A nanobody for a NifU-like domain

The target is a NifU-like domain protein from an unclassified member of the Planctomycetota, and the sequence shown may be just one domain of it. The binder is a nanobody, numbered sequentially along its chain.

Target sequence: MKWSWWPFGRRRVATGDPARVAQAEAVLAELRPRFRADGGDVTLLGVDGGRVRVELRGACRSCAASVLTLKGALEPRLREQLDWFERLDS

Starting nanobody: EVQLVESGGGLVQAGESLRLSCAASGSLGPIYVVGWYRQPPGKQREGVAAISHIDITAYAESVKGRFAISKANAKNTVYLQMNSLRPEDTAVYYCKVDLPRSSYWGQGTQVTVSS

Here is the predicted structure of the unmutated complex.
């Protein structure tokens, strides 16, 4: 039995192997508070083979130049935790 | 080493429900994902549903809204509730656990859905 909070509609659902999606999402969830503290957010779009696709959203005045820095925090963490990981696409 | 034992498979009619269980022989540690895969007759194994150590779930599009994955940490057991079953859900269902440096498969349990 599972309770669901996904009432409808507009929310995109990450595509790919469910296990790899869940693994990638757990890594993102670990870092998401930090992204949000910097005025941004990250959304998992999907996993294709070893490729993790994300959308980086939001910006603060200093974050436009530091999107590469946020990706730089995320990619090593993905590589550390996911043995199938090859690259991060944004 | 982790051993996984699936149970709960069987023969059912379309529209009925089944609940699969995957029991792990030992502690999975603090970081893991448990997934269900299936291999339909004559096809490659495909992912069905997964749940992480922090209860993040994901589903294949073909089963979303019909299947629900859950876990009982005290029993080292993960469940797959399969509702509104269809003949195309017929497959051998496998449990897999992914740990940071290793993964383990169960032996599989047959699910057959007749029309």
């Amino acid at each position: 039995m599972k309770w669901s909070w996904w009432p409808f509609g507009r929310r995109r659902v990450a595509t790919g192997d469910p296990a790899r999606v869940a693994q990638a999402e757990a890594v993102l969830a670990e870092l998401r508070p930090r992204f949000r503290a910097d005025g941004g957010d990250v959304t998992l779009l999907g996993v294709d083979g070893g490729r993790v696709r994300v959308e980086l959203r939001g910006a603060c005045r200093s974050c436009a130049a530091s999107v590469l820095t946020l990706k730089g925090a995320l990619e090593p963490r993905l590589r550390e935790q996911l043995d199938w990981f090859e690259r991060l696409d944004s | 080493e982790v051993q996984l034992v699936e149970s709960g498979g069987g023969l059912v009619q379309a529209g009925e429900s089944l609940r699969l269980s995957c029991a792990a022989s030992g502690s999975l540690g603090p970081i893991y994902v448990v997934g269900w895969y299936r291999q339909p007759p004559g096809k490659q194994r495909e992912g069905v549903a997964a749940i992480s150590h922090i209860d993040i779930t994901a589903y294949a599009e073909s089963v979303k809204g019909r299947f629900a994955i859950s876990k009982a940490n005290a029993k080292n057991t993960v469940y797959l509730q399969m509702n509104s079953l269809r003949p195309e859900d017929t497959a051998v269902y496998y449990c897999k656990v992914d740990l940071p440096r290793s993964s383990y498969w169960g032996q599989g349990t047959q699910v057959t859905v007749s029309s």

The site centers on a target helix running from Pro18 to Glu30, with Val13 and Asp17 in the loop before it and a second patch from Glu80 to Trp84. Structures and outcomes alike are computer predictions, with binding judged by how a model scores the interface rather than by measurement. Each round makes substitutions in the nanobody and is compared with the baseline, the best design so far.

What does I31K + I56T do to the starting design? It brings a predicted gain and becomes the baseline. In CDR1, Ile31 has no lasting contact, whereas Lys31 forms a salt bridge with the target's Glu30 and a hydrogen bond to Gln81, despite the like charge of Arg77 nearby. In CDR2, Ile56 rests against the target's Glu25 and Ala26; Thr56 stays against Glu25 and hydrogen-bonds to the backbone of Ala22. Either substitution could be responsible.

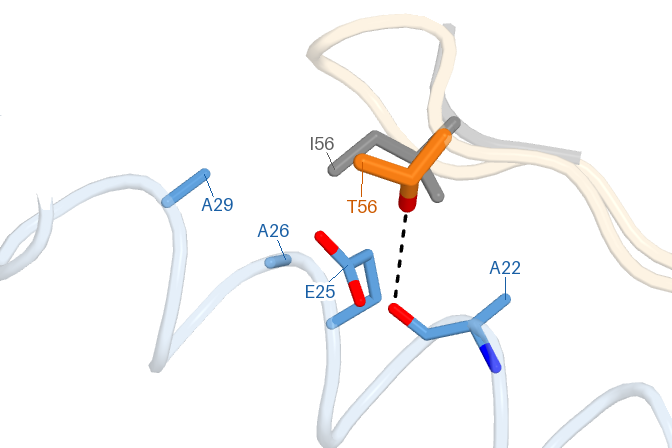
I56T beside the target's Ala22, Glu25, Ala26 and Ala29, with the old side chain gray, the new one orange and target residues blue. Dashes in these pictures mark polar contacts in a single prediction; the text goes by what most predictions agree on, which may be fewer bonds.

How does A58V fare in CDR2? It is predicted to strengthen binding and is kept. Ala58 already meets the target's Pro18 and Val21, and the branched valine also reaches Ala22, probably covering this nonpolar patch more fully. Elsewhere, the binder's Asp98 settles against the target's Gln23, while Thr56 gives up its hydrogen bond.

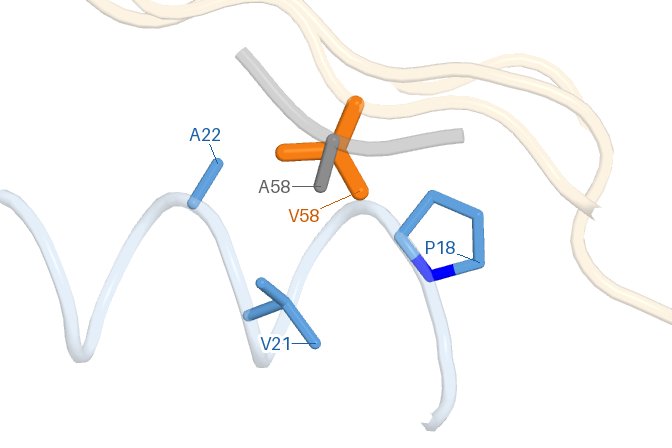
A58V with the target's Pro18, Val21 and Ala22.

What comes of S52G + I54Y, both in CDR2? The predicted loss is large, and the baseline stays. Before the change, Ser52 grazes the target's Ala22 and Ile54 lies against Ala26. Afterward the model cannot place the nanobody reliably, so there are no new contacts to read. A bulky ring or a more flexible loop might be the cause.

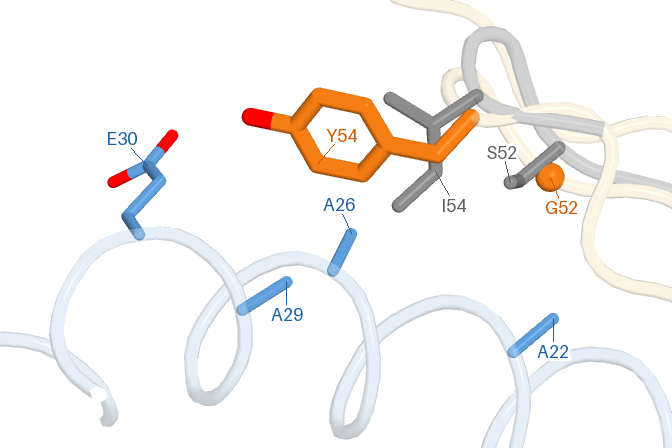
S52G + I54Y overlaid on the baseline pose, near the target's Ala22, Ala26, Ala29 and Glu30.

And V33T + V58G? This pair is superior by the score and becomes the baseline. In CDR1, Val33 touches the target's Ala19, Ala22 and Gln23. Threonine, similar in shape but bearing a hydroxyl, keeps Ala19 and Gln23 and hydrogen-bonds to the latter. Gly58 only skims the patch that valine covered. The pose shifts: Lys31 trades its salt bridge for a hydrogen bond to the target's Gln81, Thr56 bonds to Ala22 again and meets Ala26, and Asp98 eases off Gln23.

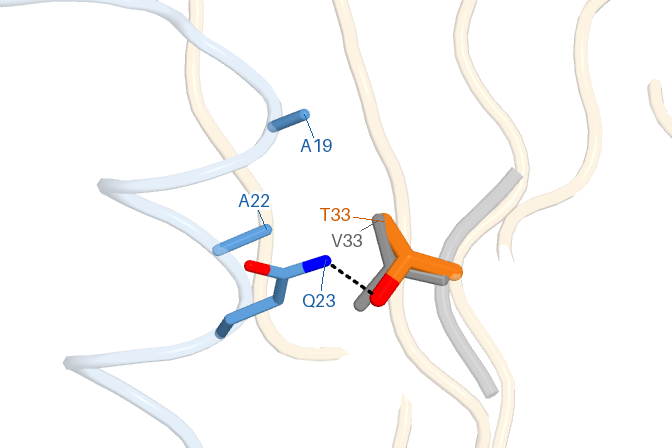
V33T with the target's Ala19, Ala22 and Gln23.

Where does T33S + Y59V lead? It is expected to hurt badly and is set aside. In the baseline, Thr33 nestles against the target's Ala19 and Gln23, while Tyr59 of CDR2 only brushes Gly16 and Pro18. The variant has no dependable binding position. Serine lacks threonine's methyl group and valine may support CDR2 less well than tyrosine, but the effects cannot be separated.

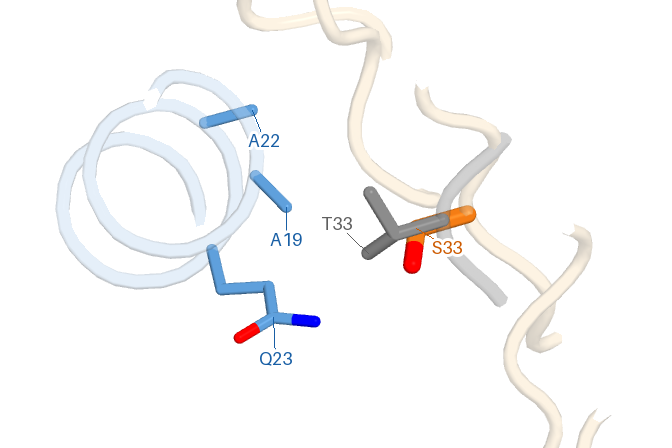
T33S overlaid on the baseline pose, with the target's Ala19, Ala22 and Gln23.

What happens with S52D + I54N? Predicted binding weakens sharply, so neither is kept. The binder's Ser52 lies just within reach of the target's Ala22 and Ala26, and Ile54 covers Ala26. With the substitutions, the complex is too uncertain to interpret. Charged and polar groups plausibly make poor partners for these alanines.

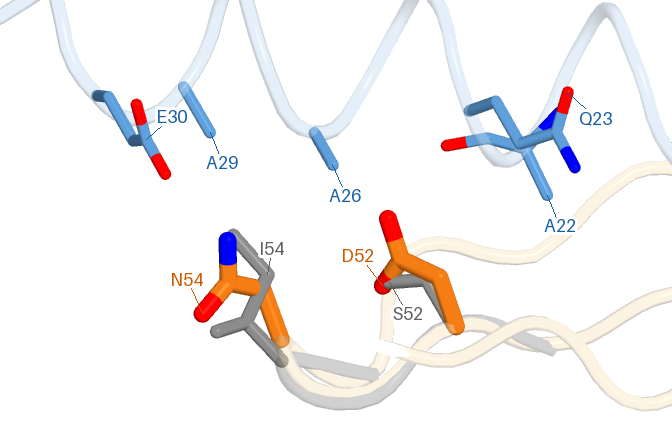
S52D + I54N overlaid on the baseline pose, with the target's Ala22, Gln23, Ala26, Ala29 and Glu30.

What if G58V puts the valine back? The prediction is essentially unchanged, and the baseline retains glycine. Val58 again covers the target's Pro18, Val21 and Ala22. As the pose shifts, Lys31 regains its salt bridge, framework Tyr37 leans on the target's Asp17 and Asp98 returns to Gln23, but Lys31, Thr33 and Thr56 lose hydrogen bonds. Since glycine and valine tie here, the gain from V33T + V58G probably comes from Thr33, though its hydrogen bond seems dispensable.

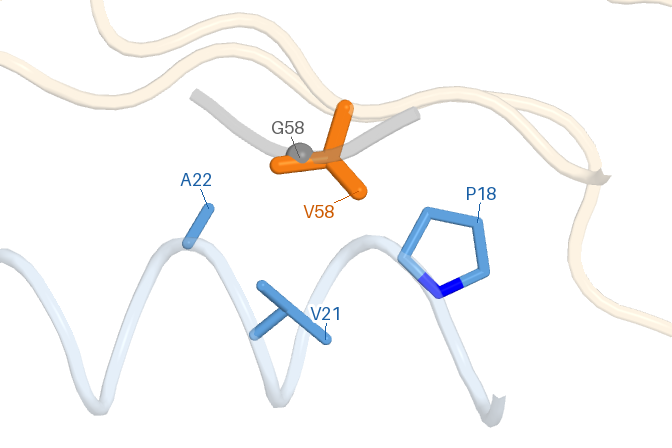
G58V with the target's Pro18, Val21 and Ala22.

How does G58V + D98L compare? It is expected to help, and both substitutions enter the baseline. In CDR3, Asp98 hardly reaches the target's Ala19 and Gln23, whereas Leu98 fits against both and against Arg20. Val58 covers its usual patch. The pose moves, restoring the Lys31 salt bridge and bringing Tyr37 against the target's Asp17 and Ala19, while Thr33 and Thr56 lose hydrogen bonds and Thr56 leaves Ala26. G58V alone is neutral, which points to leucine. It likely suits the methyl of Ala19 and the carbon stems of Arg20 and Gln23 better than a carboxylate does.

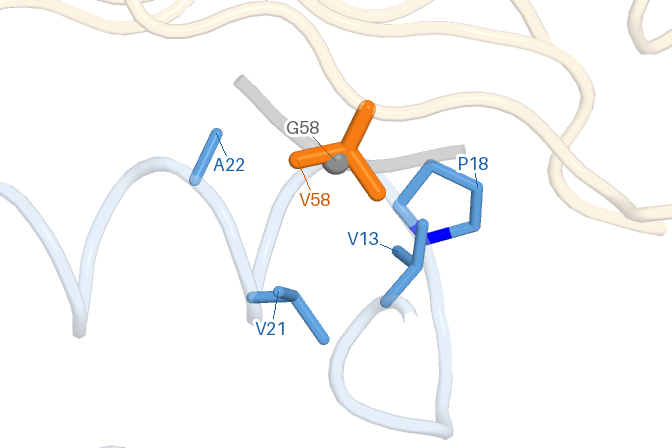
G58V with the target's Val13, Pro18, Val21 and Ala22.

What is the effect of T33I + V58M? The variant is far inferior by the score and is dropped. Thr33 and Val58 sit directly against the target helix, at Ala19 and Gln23 and at Pro18, Val21 and Ala22 respectively. Their replacements yield no trustworthy pose. Both are larger, so crowding at either position is a reasonable guess.

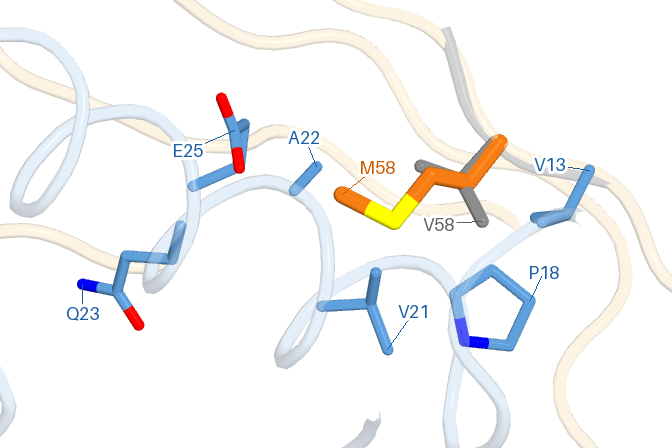
V58M overlaid on the baseline pose, with the target's Val13, Pro18, Val21, Ala22, Gln23 and Glu25.

What about the reversion T56I? It makes no real difference to predicted binding, and threonine stays. Thr56 by now only grazes the target's Ala22 and Glu25. Isoleucine lies against Glu25 and Ala26, but the binder's Ser52 loses its contact with Ala22. This tolerance suggests that Lys31 drove the opening round's gain, although the surrounding design has since changed.

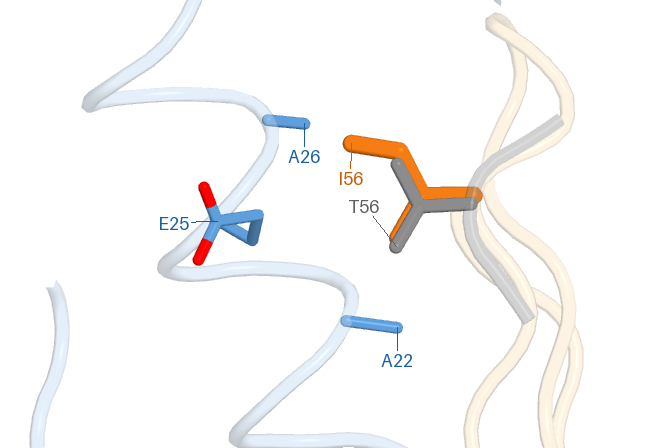
T56I with the target's Ala22, Glu25 and Ala26.

How does CDR3 respond to L99H + P100Y? The result is a predicted loss, and the baseline holds. Leu99 hydrogen-bonds through its backbone to the target's Gln23, while His99 makes no consistent contact. Pro100 rests on the target's Gln81 and shares a backbone-to-backbone hydrogen bond with Asp83; Tyr100 keeps only Gln81. The binder's Ser102 also loses its backbone bond to Asp83, and Tyr37 leaves Ala19. The original pair may hold the loop in a shape that presents its backbone to the target.

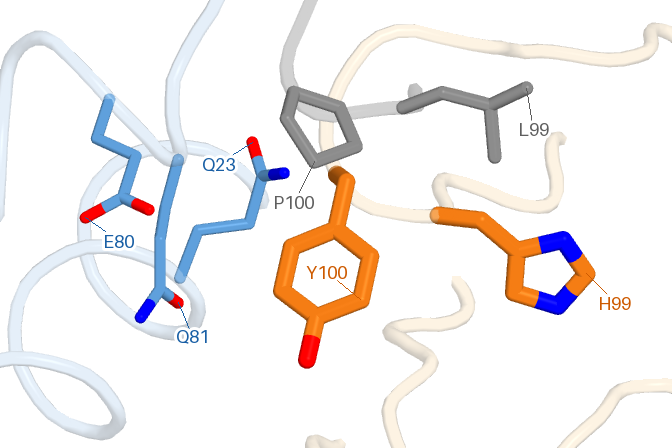
L99H + P100Y with the target's Gln23, Glu80 and Gln81.

What does A50R + V58F change? It is predicted to weaken binding greatly and is not adopted. In CDR2, Ala50 sits against the target's Pro18 and Ala19, with Val58 alongside at Pro18, Val21 and Ala22. No credible arrangement emerges for the variant. A long charged chain and an aromatic ring may be too much for a surface met so closely by small residues.

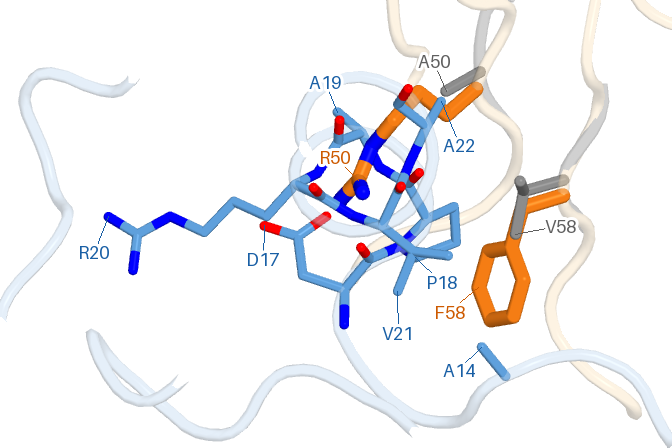
A50R + V58F overlaid on the baseline pose, with the target's Ala14 and Asp17 through Ala22.

What does L99D do on its own? It causes a large predicted loss and is discarded. The backbone bond from Leu99 to the target's Gln23 fades to a glancing contact. The binder's Pro100 and Ser102 both lose their backbone bonds to Asp83, and Thr33 comes away from Ala19. The side chain at 99 therefore matters even though the contact is through the backbone. Leucine may brace the loop, and a negative charge may also sit poorly near the target's Asp83.

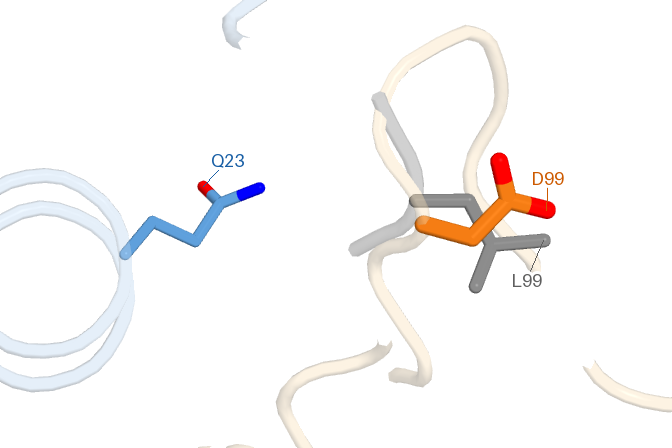
L99D with the target's Gln23.

How does L99S + R101Q turn out? It is inferior by the score, leaving the baseline in place. Ser99 lacks leucine's backbone bond and merely brushes the target's Gln23 and Asp83. Arg101 has only faint contact with the target's Glu80 and Asp83, and Gln101 only with Asp83. Pro100 and Ser102 again lose their bonds to Asp83, consistent with a displaced loop, though removing a positive charge near acidic residues could contribute.

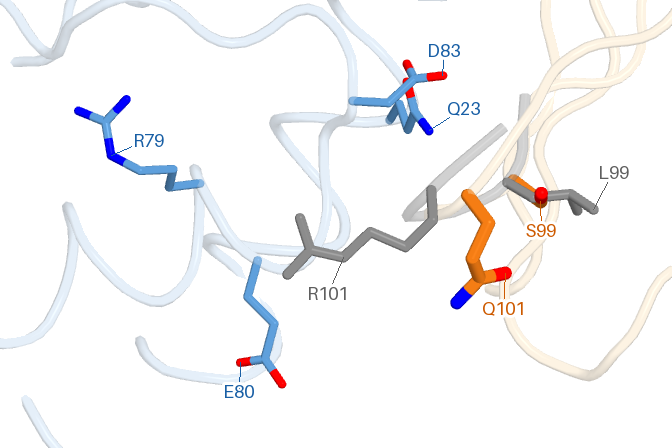
L99S + R101Q with the target's Gln23, Arg79, Glu80 and Asp83.

And what of L99Y + P100M? It is expected to hurt and is not carried forward. Tyr99 preserves the backbone bond to the target's Gln23, and Met100 still meets Gln81. However, the bonds to Asp83 from binder positions 100 and 102 disappear, as does the contact between Ser52 and Ala22. Holding Gln23 is apparently not enough, and proline's rigidity may help align the loop with Asp83.

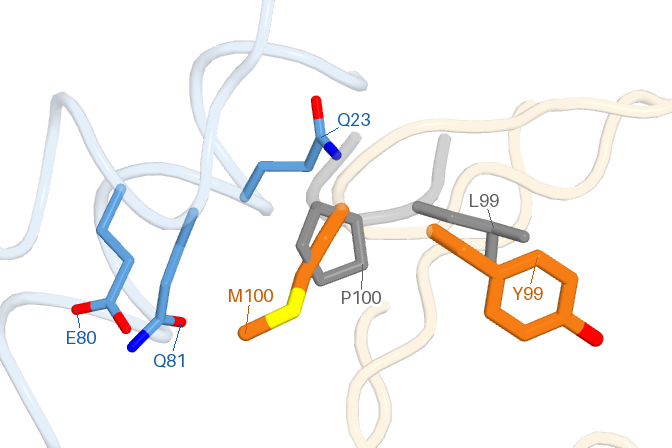
L99Y + P100M with the target's Gln23, Glu80 and Gln81.

What follows from L98I + P100E? Predicted binding weakens, so the baseline is retained. Isoleucine, which branches closer to the backbone than leucine, keeps the target's Gln23 but misses Ala19 and Arg20. Glu100 holds neither Gln81 nor Asp83, perhaps repelled by the acidic surroundings. The binder's Leu99, Tyr37 and Ser52 also lose their links to Gln23, Ala19 and Ala22 respectively. Either substitution could account for the decline.

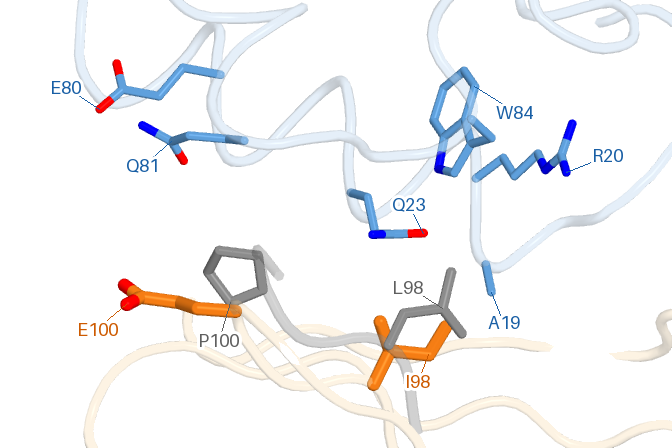
L98I + P100E with the target's Ala19, Arg20, Gln23, Glu80, Gln81 and Trp84.

How does L98Q + S102N perform? The predicted loss is severe, and both are rejected. In the baseline, Leu98 fits against the target's Ala19, Arg20 and Gln23, and the backbone of Ser102 bonds to Asp83. The model finds no convincing placement for the variant. A polar residue at 98 may forfeit leucine's nonpolar fit, but Asn102 could also disturb the loop.

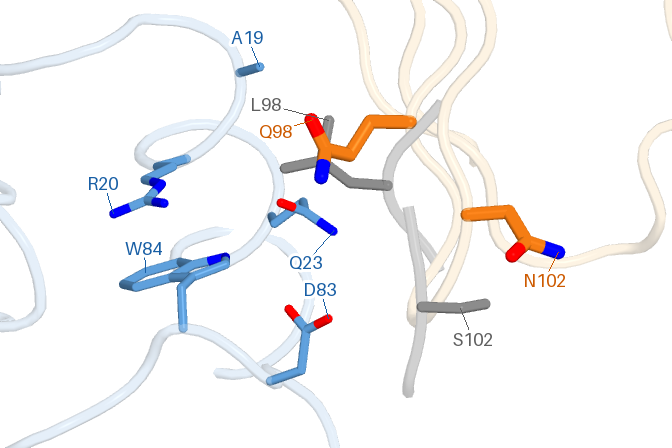
L98Q + S102N overlaid on the baseline pose, with the target's Ala19, Arg20, Gln23, Asp83 and Trp84.

What is the outcome of V58L + R101L? It is expected to hurt greatly, and the baseline stands. Val58 covers the target's Pro18, Val21 and Ala22, while Arg101 lies at the fringe of Glu80 and Asp83. The variant's position is too uncertain to show contacts. Leucine may be too long at 58, as methionine and phenylalanine may be, but each comes with a second substitution.

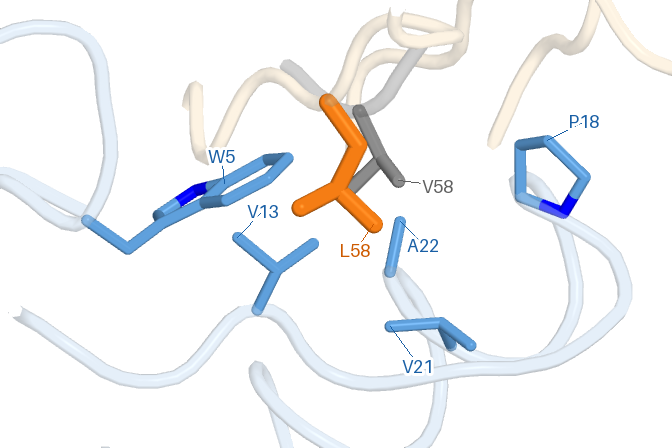
V58L overlaid on the baseline pose, with the target's Trp5, Val13, Pro18, Val21 and Ala22.

The best design overall carries I31K + V33T + I56T + A58V + D98L. It is far superior to the start by the score, and its interface is modelled with confidence.

Final nanobody: EVQLVESGGGLVQAGESLRLSCAASGSLGPKYTVGWYRQPPGKQREGVAAISHIDTTVYAESVKGRFAISKANAKNTVYLQMNSLRPEDTAVYYCKVLLPRSSYWGQGTQVTVSS

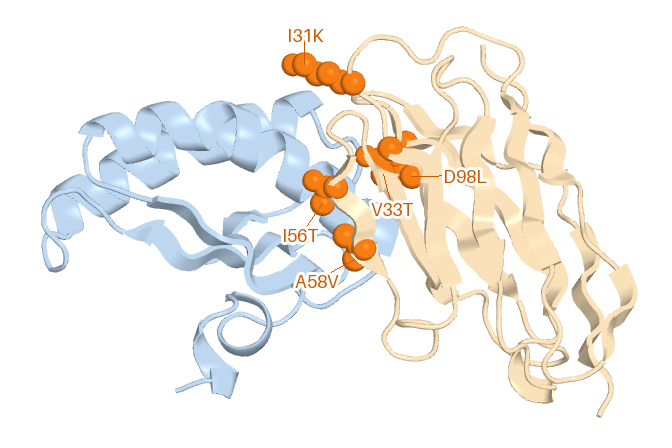
The final complex, with the target pale blue, the binder pale orange and side chains that differ from the start as orange spheres.

What does this target want from a binder? The predictions favor compact side chains along its alanine-rich helix: threonine at 33 against Ala19 and Gln23, and valine at 58 against Pro18, Val21 and Ala22, though glycine can serve there too. The binder's Ala50, Ser52 and Ile54 line the same helix, with Tyr37 hydrogen-bonding to the target's Asp17. Position 56 accepts threonine or isoleucine. The predictions also favor lysine at 31 opposite the target's Glu30, and leucine at 98 across Ala19, Arg20 and Gln23. In CDR3, Leu99, Pro100 and Ser102 are best retained for their backbone bonds to the target's Gln23 and Asp83.

The clearest thing to avoid is aspartate at 99. On the weaker evidence of paired substitutions, the predictions also disfavor bulky residues at 50 and 58, resizing Thr33, changing Ser52 and Ile54, making 98 polar, and replacing Pro100 or Arg101.